The target was a BrnT family toxin.

Target sequence: MKVETTLYGIRFEWDSEKAATNLRKHGVSFEIAREAFFDPFVRVVEASGENEARDALIGMTREGRLLFVVHIEHTDEIFRLISARPATVAERRLYEDG

Starting nanobody, numbered sequentially along its chain: DVQLVESGGGLVQPGGSLRLSCAASGDTSNLFSLGWYRQAPGKQRELVATISIIGFIKYADSVKGRFTISRDNAKNTVYLQMNSLRPEDTAVYYCNAKFWVRGLSAEDYWGQGTLVTVSS

This is the structural model for those sequences.
Amino acid sequence: MKVETTLYGIRFEWDSEKAATNLRKHGVSFEIAREAFFDPFVRVVEASGENEARDALIGMTREGRLLFVVHIEHTDEIFRLISARPATVAERRLYEDG
Amino acid sequence: DVQLVESGGGLVQPGGSLRLSCAASGDTSNLFSLGWYRQAPGKQRELVATISIIGFIKYADSVKGRFTISRDNAKNTVYLQMNSLRPEDTAVYYCNAKFWVRGLSAEDYWGQGTLVTVSS
Repeated sequence: MKVETTLYGIRFEWDSEKAATNLRKHGVSFEIAREAFFDPFVRVVEASGENEARDALIGMTREGRLLFVVHIEHTDEIFRLISARPATVAERRLYEDG
Repeated sequence: DVQLVESGGGLVQPGGSLRLSCAASGDTSNLFSLGWYRQAPGKQRELVATISIIGFIKYADSVKGRFTISRDNAKNTVYLQMNSLRPEDTAVYYCNAKFWVRGLSAEDYWGQGTLVTVSS
């Protein structure tokens, strides 16, 4: 089931079952993961291999959680969330080196 | 088009205070971050403080506890309260605005700068 939400004028969507699985697996809700998109110091990296249109970001939530968020941009202002989890030590270093 | 207008700079003695303001005007629909950078003579421009539309705040280590950033969302105005000023805070202070563009890229806009001089 597709969920559509908006945060500060930016549109997000996700599959409700993937969001539930992600929360159980990683402890991160997709509602919270949206916040990382508004980190002024966000780092955009490629999340997966050559055969996918997926990107990732490393970004901080309002409450200070650093997340790795895999997403697809369907249009300039719509982001489909695929997964979200706490950043690894290596990913935190990448974010801090920026 | 976006315009950023800074004010509040000046000459102040060590230990003194100043309050900087920056108003963003024009098309602000994709504005997501406002902040302050500074540049001392012979140095590179450095971050002082930022505040995002979601309330994320970051300070440079050198100003933590002395400077406070705040924002009036209704007016698209950002403020920097500078307390306990030191000679090393002397610099031109620039307002910065970040806007969304495609692919999570941000576009930066800069004000003209306002000079802060901390001297006896």

All structures and outcomes below were computed, and none was tested in the laboratory.

## Variant 1: positions 50 and 56

Changing the binder's threonine 50 to arginine and phenylalanine 56 to methionine, both in CDR2, was expected to reduce affinity relative to the starting design. Thr50 had rested against the target's Phe41, and Phe56 against its Pro40, Phe41 and Met60. The variant had no reliable binding pose. A long, charged arginine may have suited this nonpolar patch poorly, but the edits were not tested separately.

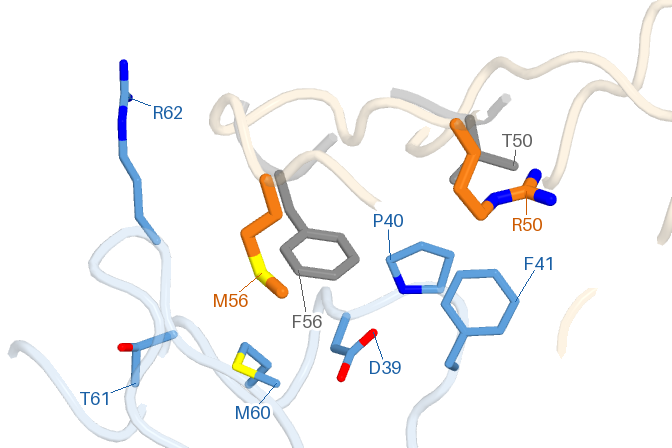
Threonine 50 to arginine and phenylalanine 56 to methionine near the target's Pro40, Phe41 and Met60, with old side chains gray, new ones orange and target residues blue. Dashes in these pictures mark polar contacts in a single prediction; the text counts only contacts that most of the models share.

## Variant 2: positions 32 and 56

Phenylalanine 32 to leucine in CDR1, with phenylalanine 56 to glycine in CDR2, was expected to enhance affinity greatly, giving a new best design so far. Leu32 kept the contact with the target's Phe38 and also reached Pro40, whereas Gly56 gave up the ring's packing and only grazed the target's Arg62. Elsewhere, the binder's Arg102 gained a salt bridge to Glu77, its Ser52 loosened from Pro40, and its Trp100 left Phe37 and Phe38. Shedding bulk may have let the loops settle differently, though neither edit could be credited alone.

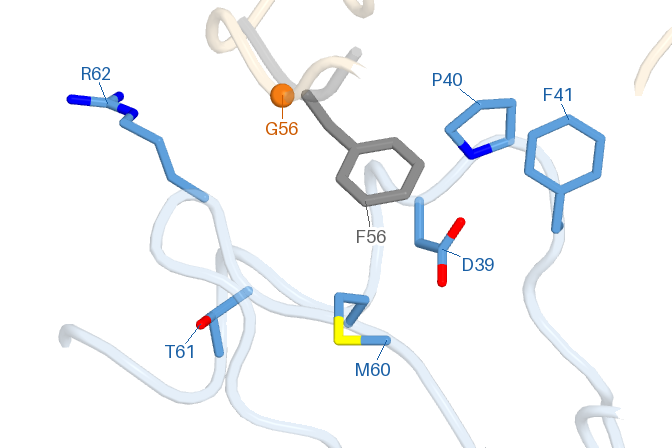
Phenylalanine 56 to glycine, with the target's Pro40, Phe41, Met60 and Arg62.

## Variant 3: positions 52 and 104

Serine 52 to lysine in CDR2 and leucine 104 to methionine in CDR3 were together expected to reduce affinity sharply. Ser52 had lightly touched the target's Phe38 and Pro40, while Leu104 had packed against its Phe37, Val44 and Phe79. No dependable complex emerged. Lysine may have been too long for its site, or flexible methionine a poorer fit than leucine.

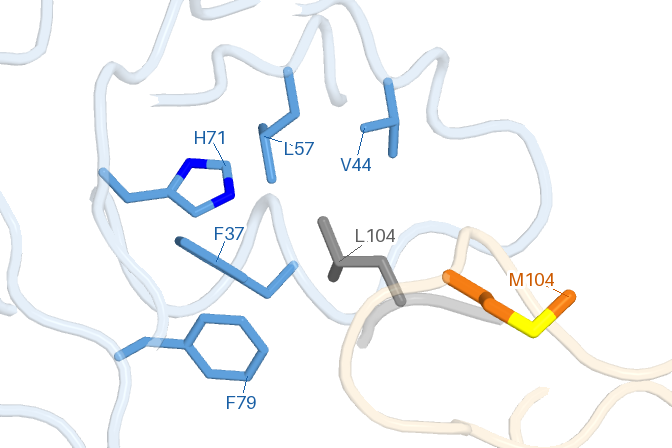
Leucine 104 to methionine among the target's Phe37, Val44, Leu57 and Phe79.

## Variant 4: position 52

A single edit, serine 52 to tyrosine, was expected to reduce affinity greatly. The binder could no longer be placed on the target with confidence. Serine's light contact with the target's Phe38 and Pro40 evidently did not mean there was room for an aromatic ring.

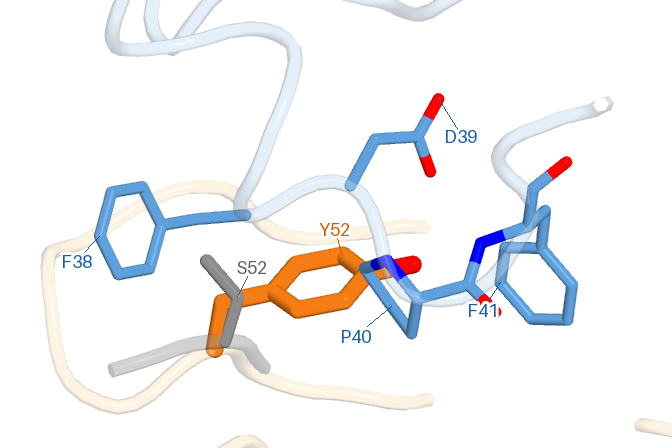
Serine 52 to tyrosine, overlaid on the earlier design's pose beside the target's Phe38, Asp39 and Pro40.

## Variant 5: positions 52 and 98

With serine 52 to asparagine and, in CDR3, lysine 98 to aspartate, affinity was expected to fall steeply. Both original residues had lain by the target's Pro40, and the variant's pose was uncertain. Aspartate removed lysine's long aliphatic stem and brought negative charge toward an acidic target, a plausible cause that this pair could not establish.

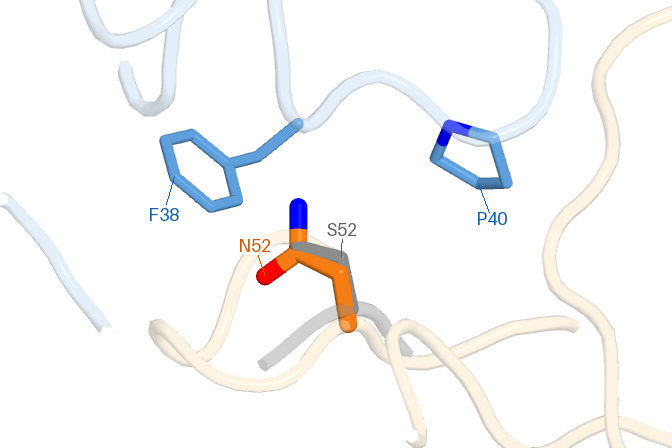
Serine 52 to asparagine, overlaid on the earlier design's pose near the target's Phe38 and Pro40.

## Variant 6: position 56

Changing glycine 56 to aspartate was expected to reduce affinity markedly. Glycine had just brushed the target's Arg62, but an acid here yielded no trustworthy pose, despite the prospect of a salt bridge. The CDR2 loop may have benefited from glycine's small size or backbone freedom.

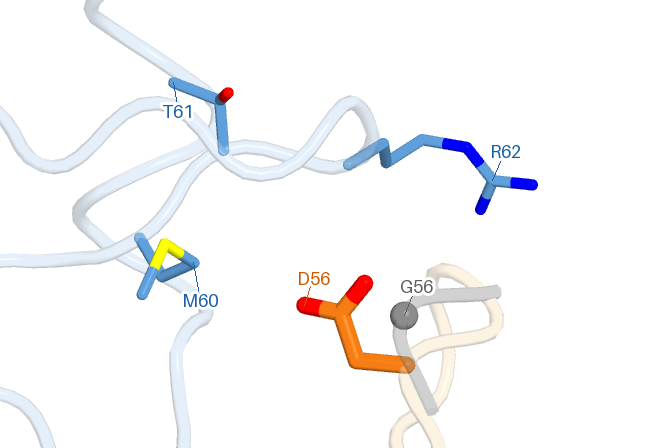
Glycine 56 to aspartate beside the target's Met60, Thr61 and Arg62.

## Variant 7: position 52

For serine 52 to arginine, a large reduction in affinity was expected. As with tyrosine, no credible complex formed. The shared result from such different side chains suggested that size was the problem next to the target's Phe38 and Pro40.

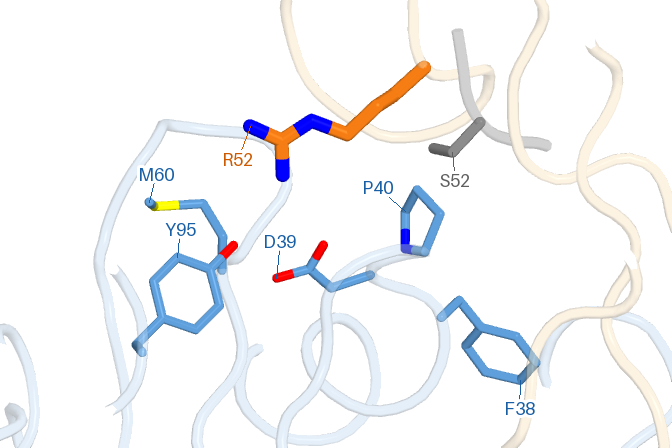
Serine 52 to arginine, with the target's Phe38, Asp39, Pro40 and Tyr95.

## Variant 8: positions 33 and 53

Serine 33 to proline in CDR1, paired with isoleucine 53 to valine in CDR2, was expected to reduce affinity severely. Ser33 had packed against the target's Pro40 and Ile53 against its Tyr8, and the variant lacked a well-defined pose. Valine only trims a carbon, whereas proline constrains the backbone and removes its amide hydrogen, making it the likelier, though unproven, cause.

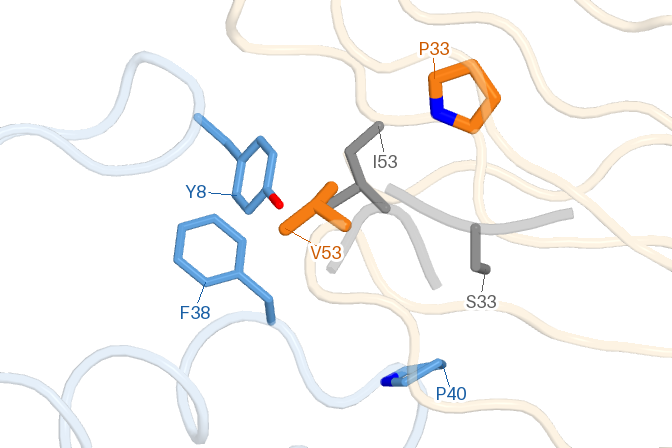
Serine 33 to proline and isoleucine 53 to valine near the target's Tyr8, Phe38 and Pro40.

## Variant 9: position 58

Lysine 58 to arginine in CDR2 was expected to enhance affinity, and the edit joined the best design so far. Lysine had simply lain against the target's Phe41. Arginine kept that contact and added a salt bridge to Asp39 and a hydrogen bond to Tyr95, while the binder's Ile53 gained packing against Phe38. With the charge unchanged, the benefit probably came from the broad guanidinium group, which can engage several partners at once.

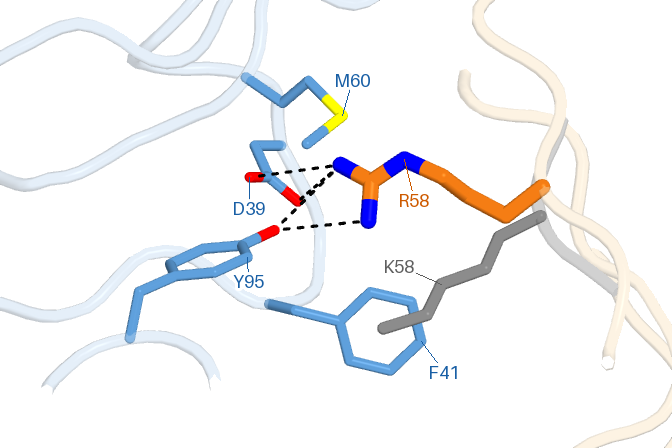
Lysine 58 to arginine, with the target's Asp39, Phe41 and Tyr95.

## Variant 10: positions 53 and 102

Isoleucine 53 to tyrosine, with arginine 102 to leucine in CDR3, was expected to reduce affinity greatly. Ile53 had contacted the target's Tyr8 and Phe38, and Arg102 had formed a salt bridge with its Glu77. The variant could not be positioned reliably. Crowding among the aromatic rings, loss of the charge pair, or both may have been responsible.

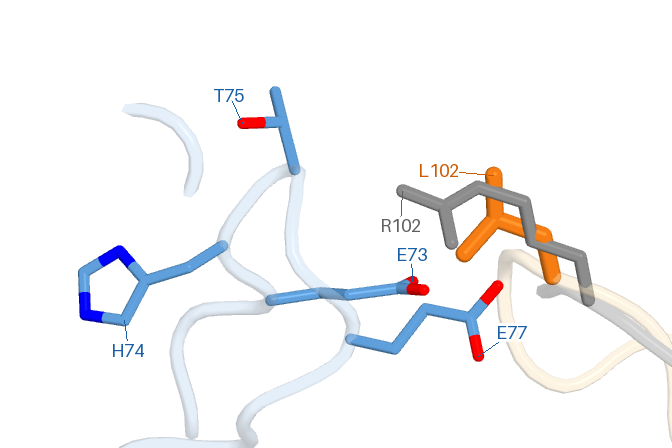
Arginine 102 to leucine near the target's Glu73 and Glu77.

## Variant 11: positions 54 and 103

A steep drop in affinity was expected from isoleucine 54 to phenylalanine in CDR2 and glycine 103 to threonine in CDR3. Ile54 had nestled among the target's Tyr8, Glu35, Phe38 and Arg62, while Gly103 had skimmed its Val44 and Glu73. No convincing pose remained. Both edits added bulk, and either might have prevented a close approach.

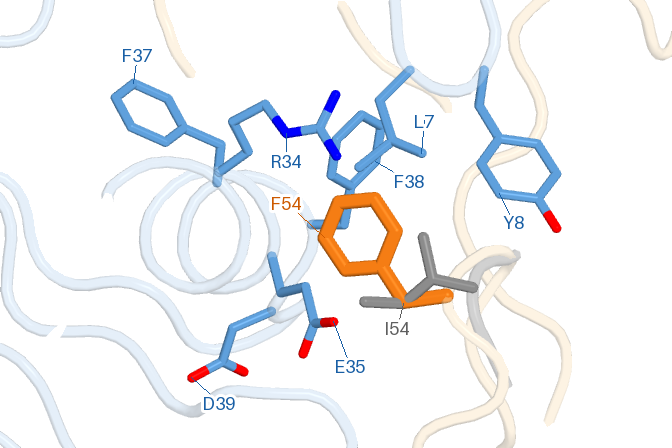
Isoleucine 54 to phenylalanine, overlaid on the earlier design's pose among the target's Tyr8, Glu35 and Phe38.

## Variant 12: position 33

Serine 33 to asparagine was expected to reduce affinity substantially. Yet Asn33 still packed against the target's Pro40, and the binder's Ile53 gained a backbone hydrogen bond to Tyr8. The contacts did not explain this large loss.

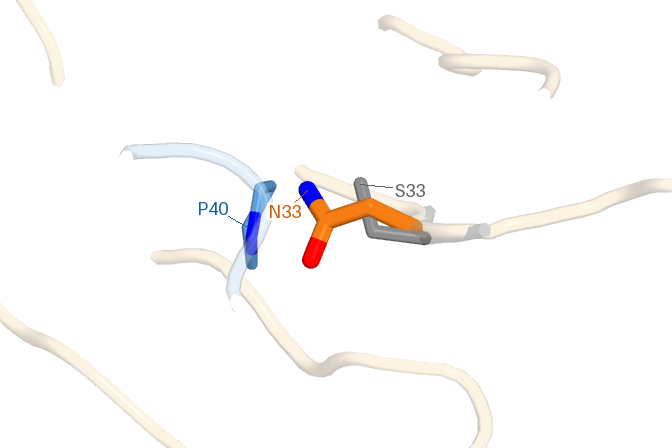
Serine 33 to asparagine beside the target's Pro40.

## Variant 13: positions 33 and 50

Together, serine 33 to glycine and threonine 50 to valine were expected to reduce affinity. Gly33 scarcely reached the target's Pro40, while Val50 retained the contact with Phe41. New packing by the binder's Ser52 on Pro40 and Lys98 on Phe41 apparently did not compensate. The cost could have come from losing the serine side chain or the threonine hydroxyl.

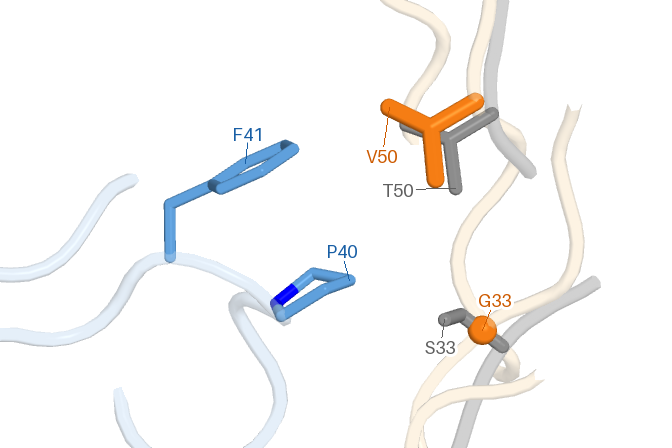
Serine 33 to glycine and threonine 50 to valine, with the target's Pro40 and Phe41.

## Variant 14: positions 54 and 104

Isoleucine 54 to methionine and leucine 104 to isoleucine were expected to reduce affinity greatly. Met54 kept isoleucine's partners and made a backbone hydrogen bond to the target's Arg62, and Ile104 extended its contacts to the target's Val42, Leu57 and His71. The binder's Ser52, Lys98 and Trp100 also gained packing, although Ile53 lost Phe38. These mostly broader contacts did not account for the outcome; side-chain shape may have mattered more.

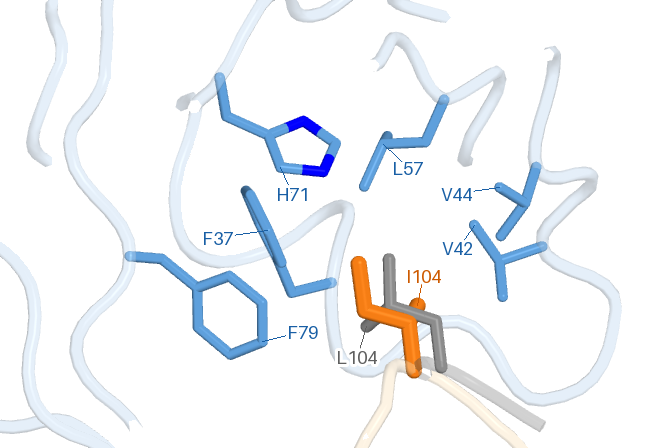
Leucine 104 to isoleucine among the target's Phe37, Val42, Val44, Leu57, His71 and Phe79.

## Variant 15: positions 30 and 100

Asparagine 30 to arginine in CDR1 and tryptophan 100 to arginine in CDR3 were expected to enhance affinity, and both were carried into the best design so far. Asn30 had made no stable contact, and Trp100 had packed against the target's Ile10 and Phe79. Both arginines formed salt bridges to the target's Glu77, displacing that of the binder's Arg102, and Arg100 retained Ile10 but not Phe79. The binder's Ile53 gained a backbone hydrogen bond to Tyr8, while Leu32 left Pro40. Charge pairing probably outweighed the lost packing, although each edit's share was unknown.

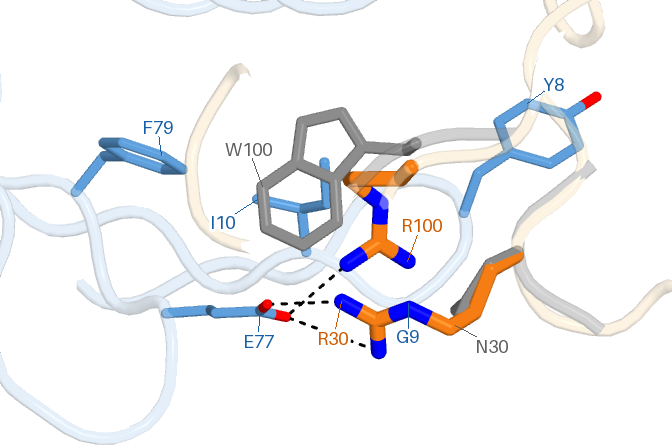
Asparagine 30 to arginine and tryptophan 100 to arginine, with the target's Ile10, Glu77 and Phe79.

## Variant 16: positions 50 and 104

Affinity was expected to decline with threonine 50 to serine and leucine 104 to phenylalanine. Ser50 still met the target's Phe41, and Phe104 added the target's Val42 and His71 to leucine's partners, but the binder's Lys98 lost Pro40. The larger ring may have shifted CDR3, or threonine's methyl group may have been missed.

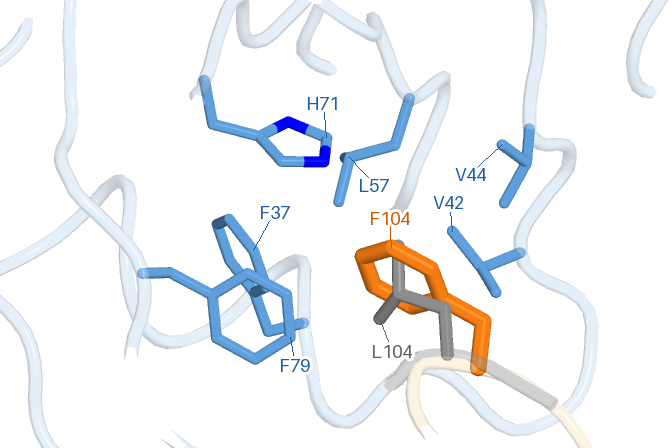
Leucine 104 to phenylalanine, with the target's Phe37, Val42, Val44, Leu57, His71 and Phe79.

## Variant 17: positions 52 and 53

Serine 52 to asparagine with isoleucine 53 to valine was expected to leave affinity about the same, and neither edit was kept. Asn52 hydrogen-bonded to the backbone of the target's Phe38. Val53 still packed against Tyr8 and Phe38 but lacked the backbone hydrogen bond to Tyr8, and the binder's Ile54 picked up the target's Leu7. Tolerance of these edits pointed toward Asp98 and Pro33 as the causes of the losses in variants 5 and 8, although the surrounding design had since changed.

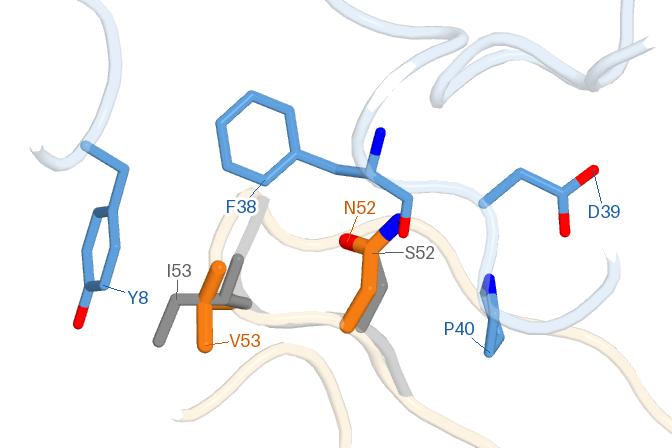
Serine 52 to asparagine and isoleucine 53 to valine near the target's Tyr8, Phe38 and Pro40.

## Variant 18: position 52

On its own, serine 52 to asparagine brought no appreciable change in expected affinity and was not retained. Asn52 again bonded to the backbone of the target's Phe38, while the binder's Ile54 exchanged Arg62 for Leu7. Ile53 lost its hydrogen bond to Tyr8, so that loss did not require valine. One hydrogen bond appeared to have been traded for another.

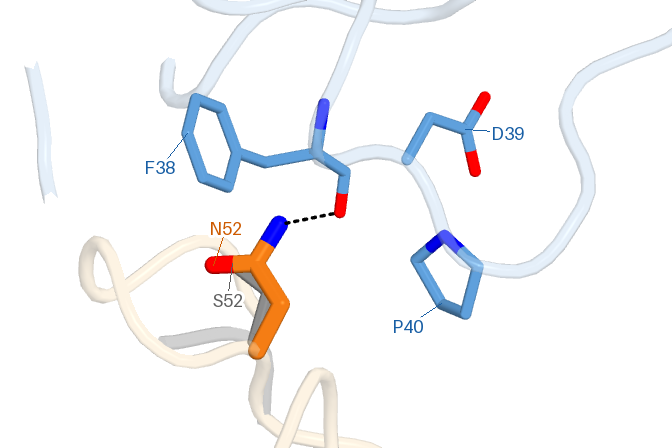
Serine 52 to asparagine beside the target's Phe38, Asp39 and Pro40.

## The resulting design and the target's preferences

Variant 15 was the best design overall, with a confidently modelled interface and much higher expected affinity than the start. It carried Arg30, Leu32, Gly56, Arg58 and Arg100.

Final sequence: DVQLVESGGGLVQPGGSLRLSCAASGDTSRLLSLGWYRQAPGKQRELVATISIIGGIRYADSVKGRFTISRDNAKNTVYLQMNSLRPEDTAVYYCNAKFRVRGLSAEDYWGQGTLVTVSS

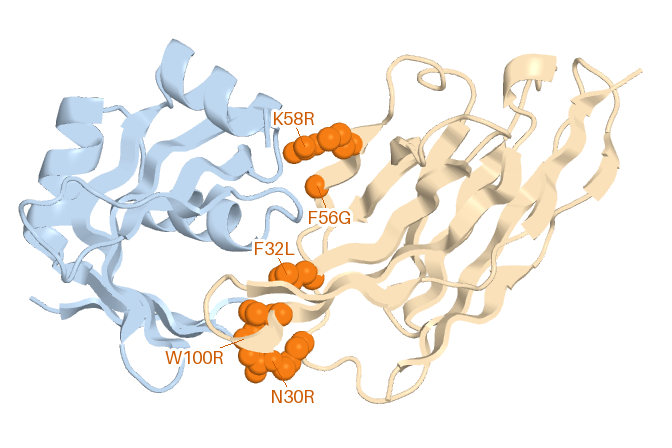
The final complex, with the target pale blue, the binder pale orange and side chains that differ from the start as orange spheres.

The predictions favored a closely fitted nonpolar interface supported by arginines. The binder's Leu32, Ile53 and Ile54 gathered around the target's Phe38, with the isoleucines also meeting Tyr8. Ser33 and Lys98 lay on the target's Pro40, Thr50 and framework Leu47 on its Phe41, and Leu104 against its Phe37, Val44, Leu57 and Phe79. Arginine was favored at binder position 58, facing the target's Asp39 and Tyr95, and at 30 and 100 together, facing Glu77.

The predictions also favored keeping glycine at 56, serine at 33 and a small polar residue at 52. They argued against large side chains at 52 and aspartate at 56 and, less certainly because the edits were paired, against aspartate at 98, aromatic rings at 53 or 54, and replacing Thr50 or Leu104. Additional contacts alone did not reliably raise predicted affinity.